# Reading side-chain swaps in a minibinder for a DOMON-like protein

The surface this binder covers mixes exposed aromatic rings and methionines with charged loops rich in arginine. It belongs to a DOMON-like domain-containing protein from Sphingomonas, and the binder is a helical miniprotein of 67 residues. Every structure and outcome here is predicted; none comes from measurement.

Target: MVPTFELLSHPSAPSATVRAITVTATRPARDRIALEYRIHGGLDAIRWPDPAASDFAHELWMHTCFEAFVAGEGDFYRELNLSPSTRYAIYDFNGYRGRMRDADERDIAIAFDRATATLTAEVAMPALADVDEWRLGLTTVVEDISGAKSFWALSHPRDEPDFHNQAGFVARLAAPLRA

Starting binder: MKKIPEEEMEEIAEEFLEEFSEYYGVDISEDNLEEHREDIEWFLRHFLHNNGYSLESYEEMLDVIFD

Modelled complex:
Amino acid sequence: MVPTFELLSHPSAPSATVRAITVTATRPARDRIALEYRIHGGLDAIRWPDPAASDFAHELWMHTCFEAFVAGEGDFYRELNLSPSTRYAIYDFNGYRGRMRDADERDIAIAFDRATATLTAEVAMPALADVDEWRLGLTTVVEDISGAKSFWALSHPRDEPDFHNQAGFVARLAAPLRA
Amino acid sequence: MKKIPEEEMEEIAEEFLEEFSEYYGVDISEDNLEEHREDIEWFLRHFLHNNGYSLESYEEMLDVIFD
């Protein structure tokens, strides 16, 4: 059984049309994360990025974008941005206040099914492989056809959207056990 | 996202330029600032977003950086 999370829209930017966003997250190997996001309801009111080759790109969060934040015990965390276009970005941060660096990881598989609004991804995570339990933030930016954005997360620690705030990394993923 | 208070913009712009310099591996100065304009423009949007600042502050921050 895989844990399924339901994301919460931030009250400062409520969505009039999206009913729910659900995410399953698993850790199939010490150095891998597998994610499945699904948006429920209001799909015709969402502005979807156009399909593209699955390459690294910046500013994916400016549009509809699925995101995961993975950290261990310390201040380091990795941000995954996963676009419905299948473009992606992977950034590393060494603490609060955003010392962003591009991660050079390219072992990533992404698929998006527009009809069901389902994104699936499996991403290598060698930088966090030695961590027994990951702290996990799961978020989504939804841009509607008017250009308005809503911000969805497991937890919103502030009264404004703030996905990089580690107080919102409330899920846990243990390294898989071997029999 | 929080709008940056006017009195904090110069300090935050200095923090931004330090992070930008570290990201690109360059020493930013008046002599080379303009040649990096396109990169500063997109990187500033990330910086504001990552730190929970509103993109409403974007144009004013650009003015401070290039002023």

Each design is made from the best so far, the incumbent, and compared with it. Target residues are labelled as such; all others are the binder's.

## Design 1: E19S

Does E19S weaken or strengthen association with the target?

Result: It is predicted to weaken it. In helix 1, E19 lies against target R99 and hydrogen-bonds to the backbone of target M100. The shorter serine loses that bond and only grazes the arginine, which may explain the drop.

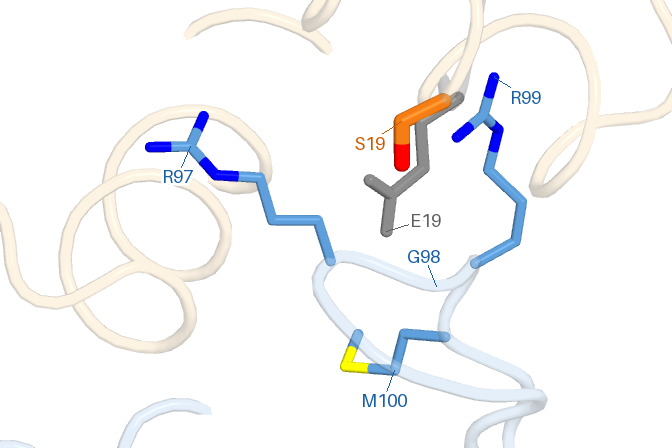
E19S near target R99 and M100, with the old side chain gray, the new one orange and target residues blue. The close-ups each come from a single predicted structure, whose polar contacts are dashed; a bond that most other predictions lack is treated as absent in the text.

## Design 2: Y23R/H46R

Would Y23R/H46R be a step backward?

Result: Yes, predicted binding worsens greatly. Y23 in helix 1 rests along target M100, R101 and D102, hydrogen-bonding to the last. H46 in helix 2 hydrogen-bonds to target W61, Y91 and the E59 backbone. The variant cannot be placed reliably; two long cations may suit this arginine-bearing surface poorly.

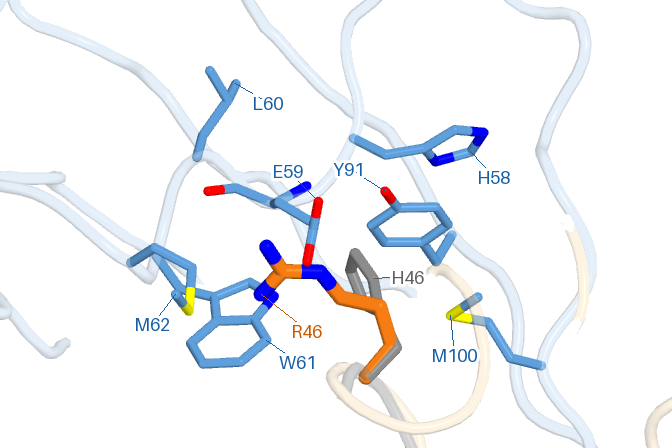
H46R near target E59, W61 and Y91, with the variant laid onto the earlier pose.

## Design 3: E19S/E22D

How does E19S/E22D stack up against the incumbent?

Result: Ahead on predicted binding, so both swaps are kept. S19 now hydrogen-bonds to target R99. Nearby in helix 1, E22 formed a salt bridge with that arginine; D22 leans against it and bridges to target R101 instead. K2 loses a backbone hydrogen bond to target E160.

Since E19S alone fared worse, the shorter acid makes the difference alongside serine, perhaps by letting the pair engage both arginines.

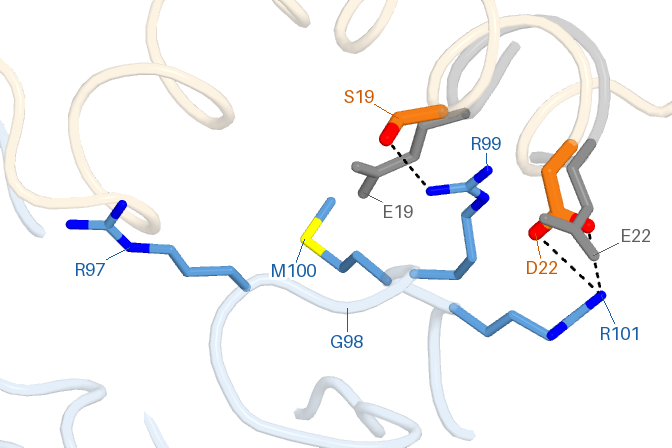
E19S/E22D beside target R99 and R101.

## Design 4: E8D

Can you tell whether E8D affects binding?

Result: It seems to: predicted binding weakens. Neither acid at this helix 1 position touches the target steadily. Y23 loses contact with target R101, but the contacts offer no clear explanation.

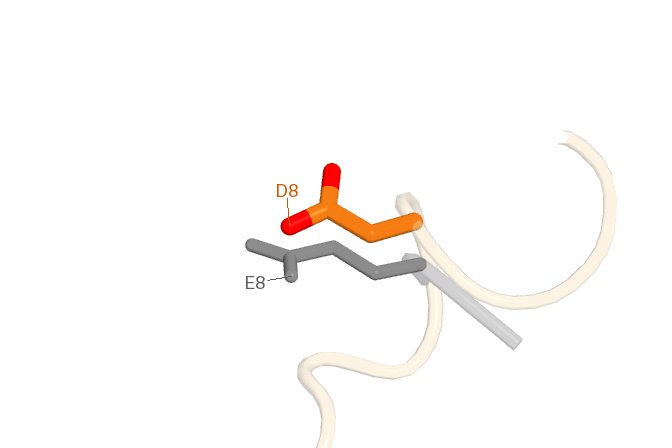
E8D, with no target residue close enough to draw.

## Design 5: D22R/Y23K

Does D22R/Y23K weaken or strengthen the association?

Result: It weakens it sharply in the prediction, leaving no dependable pose. Positive charges replace both the acid paired with target R101 and the ring beside target M100. Repulsion from the target's arginines is plausible, though the two swaps cannot be separated.

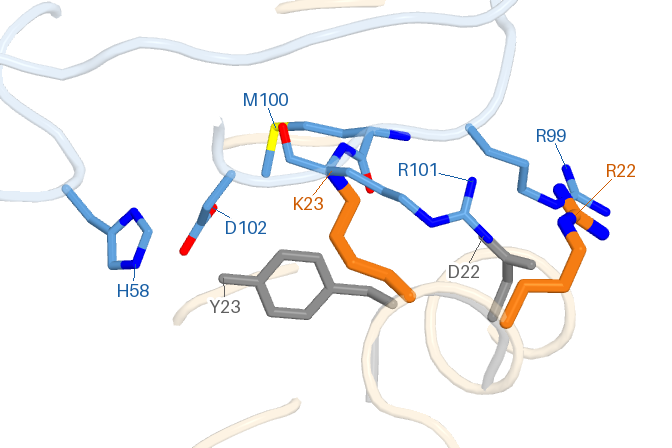
D22R/Y23K near target R99, R101 and D102, with the variant laid onto the earlier pose.

## Design 6: E18Q/Y23M

Would E18Q/Y23M set the binder back?

Result: Yes, computed binding is far worse, and the binder's placement is uncertain. Neutral glutamine cannot keep the salt bridge from E18, in helix 1, to target R99. Methionine lacks tyrosine's hydroxyl for bonding to target D102. Either loss could matter.

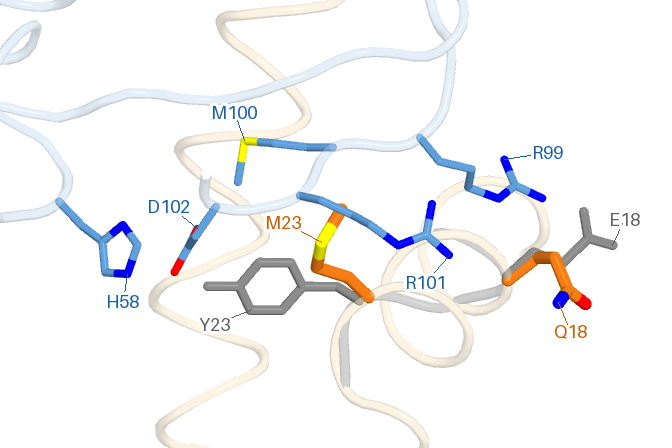
E18Q/Y23M near target R99 and D102, with the variant laid onto the earlier pose.

## Design 7: H46Q

How does H46Q compare with the incumbent?

Result: It comes out ahead in predicted binding and is carried forward. Glutamine keeps histidine's hydrogen bond to target W61, gives up target E59 and Y91, and settles against target M100. Y23 loses contact with target R101. A flexible, neutral amide may fit between tryptophan and methionine more comfortably than a rigid ring.

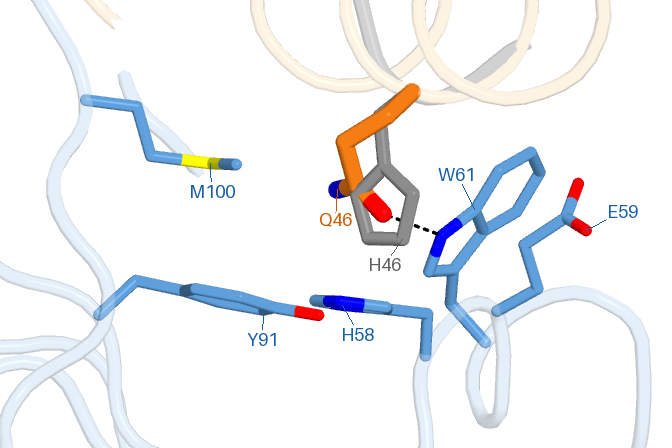
H46Q among target E59, W61, Y91 and M100.

## Design 8: E18W/R45Q

Does E18W/R45Q affect how the binder binds?

Result: Apparently so: modelled binding weakens. W18 finds no lasting contact to replace the salt bridge with target R99. In helix 2, R45 paired with target E59 and lay across target W61 and M62. The binder now sits differently, with Q45 hydrogen-bonding to the target M100 backbone. The lost charge pairs may have held the earlier orientation.

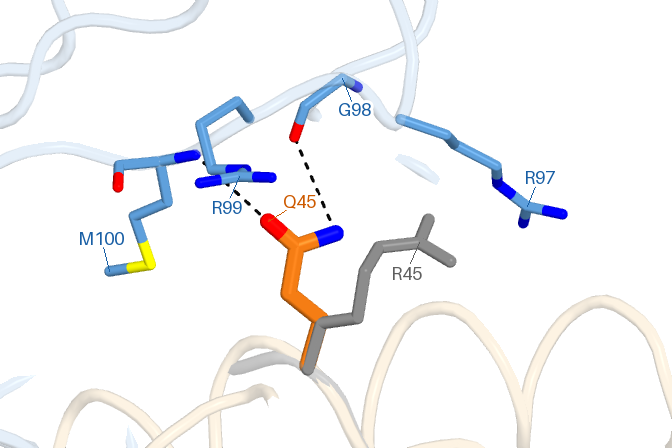
R45Q near target R99 and M100, with the old binder laid onto the new pose.

## Design 9: Y23F/R45Q

Does Y23F/R45Q loosen or tighten the association?

Result: It is predicted to loosen it greatly. Without its hydroxyl, residue 23 cannot hydrogen-bond to target D102. In a changed pose, F23 lands among target W61, M62, V141, K149 and F151, while Q45 bonds to the backbone of target G98 and M100. Both repositioned designs share R45Q, hinting that the arginine helps orient the binder.

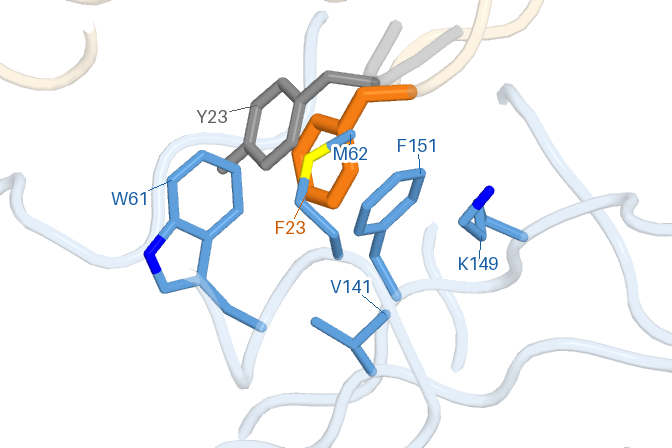
Y23F near target W61, V141 and F151, with the old binder laid onto the new pose.

## Design 10: Y23F/F43H

Would Y23F/F43H be a step backward?

Result: Yes, a large one by prediction, with no trustworthy pose. The hydroxyl goes again, and polar histidine replaces F43, a helix 2 ring touching target M100. Every design replacing Y23 has fared far worse, although always with a second swap.

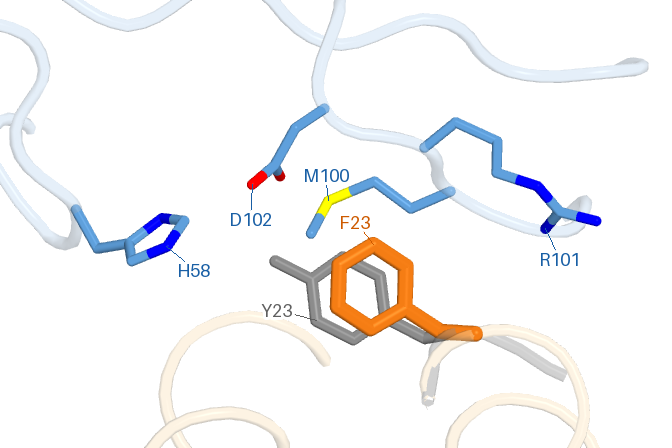
Y23F near target M100 and D102, with the variant laid onto the earlier pose.

## Design 11: H49W/G52A

How does H49W/G52A stack up against the incumbent?

Result: Ahead on computed binding, and it becomes the incumbent. H49 in helix 2 touched only target W61; tryptophan also reaches target V141, F151 and F163. In the following loop, G52 skimmed target P161 and D162, whereas alanine sits against the latter. K2 gains contact with target E160. The larger ring plausibly covers more hydrophobic surface, though alanine may contribute too.

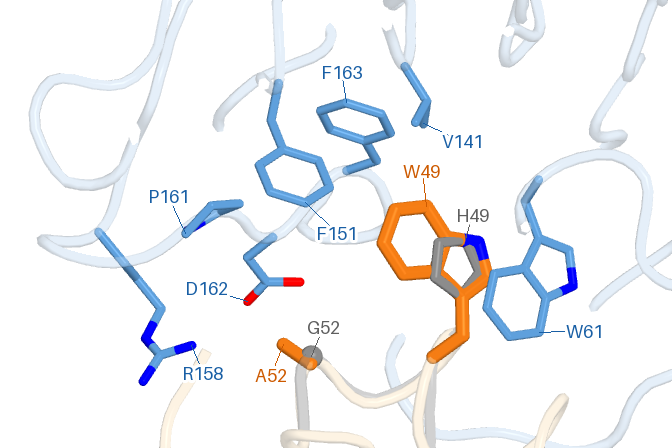
H49W/G52A with target W61, V141, F151, D162 and F163.

## Design 12: L17R/W49H

Can you tell whether L17R/W49H affects binding?

Result: It appears to: predicted binding falls. Position 17 in helix 1 has no steady target contact as either residue. Histidine at 49 retreats to target W61 alone, the likelier cause, although losing leucine could disturb the binder's own fold.

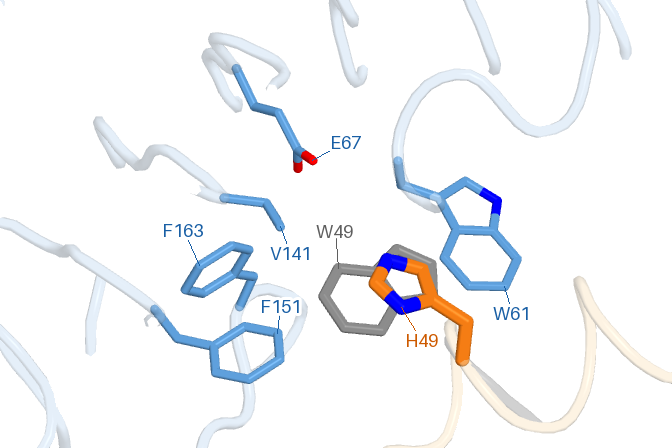
W49H beside target W61, V141, F151 and F163.

## Design 13: A52Q/Y53F

Does A52Q/Y53F weaken or strengthen the association?

Result: It weakens it severely in the model, and no reliable pose emerges. Glutamine may crowd the loop where alanine meets target D162, while phenylalanine lacks the hydroxyl with which Y53 can hydrogen-bond to target R97.

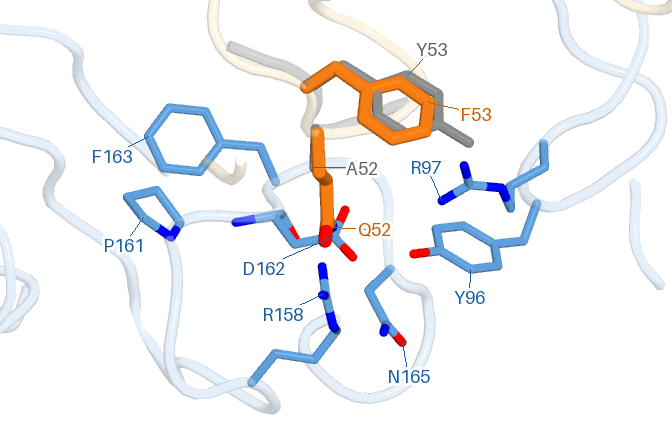
A52Q/Y53F near target R97 and D162, with the variant laid onto the earlier pose.

## Design 14: F43H/A52D

Would F43H/A52D set the binder back?

Result: Yes, predicted binding is much worse, with the placement unresolved. Aspartate would put a negative charge beside target D162. F43 only brushes target M100 in the incumbent, so any harm from histidine might arise within the binder.

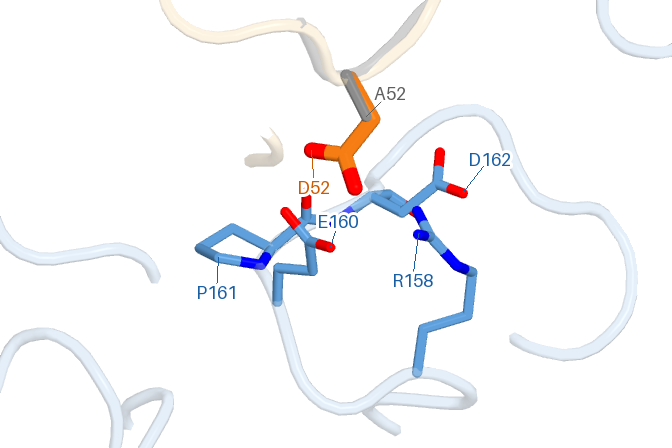
A52D near target E160 and D162, with the variant laid onto the earlier pose.

## Design 15: D22E/W49H

How does D22E/W49H compare with the incumbent?

Result: Behind it on predicted binding. E22 forms salt bridges with both target R99 and R101, yet H49 again gives up target V141, F151 and F163, and N51 loses its backbone hydrogen bond to target R97. The added charge pairing apparently cannot offset those losses.

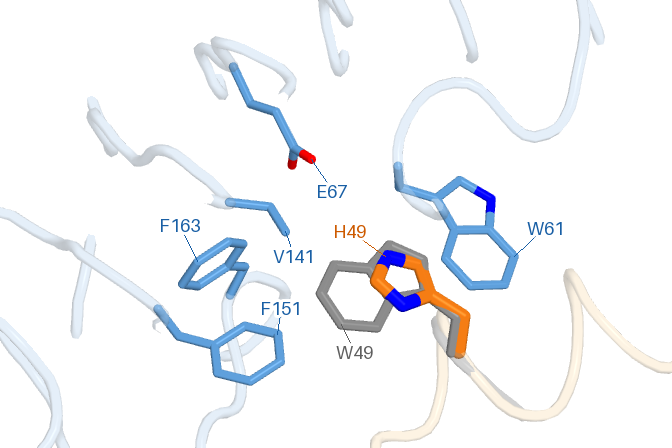
W49H with target W61, V141, F151 and F163.

## The final design

Design 11 is the best overall, carrying E19S, E22D, H46Q, H49W and G52A. It is predicted to bind far better than the start, with a confidently modelled interface.

Final binder: MKKIPEEEMEEIAEEFLESFSDYYGVDISEDNLEEHREDIEWFLRQFLWNNAYSLESYEEMLDVIFD

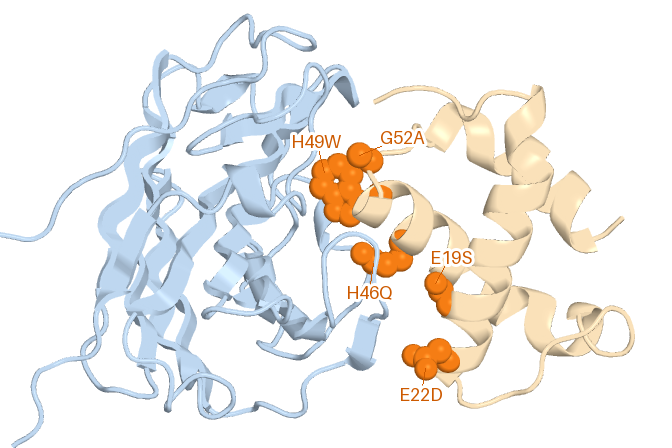
The final complex, with the target pale blue, the binder pale orange and side chains that differ from the start as orange spheres.

## What this target wants

The predictions favor a large aromatic at 49, covering target W61, V141, F151 and F163, with a neutral amide at 46 bonding to target W61. Along helix 1, they favor acids at 18 and 22 facing target R99 and R101, serine at 19 when paired with D22, and tyrosine at 23 for target M100 and D102.

They also support keeping R45 opposite target E59, phenylalanine at 43, a small residue at 52 and Y53 beside target R97. W42 against target H58 and N50 against target F93 and H164 complete the main interface, but are never varied.

The predictions disfavor positive charges at 22 and 23, bulk or negative charge at 52, and removing either tyrosine hydroxyl. Those warnings rest on paired swaps, so each single position's role remains an inference.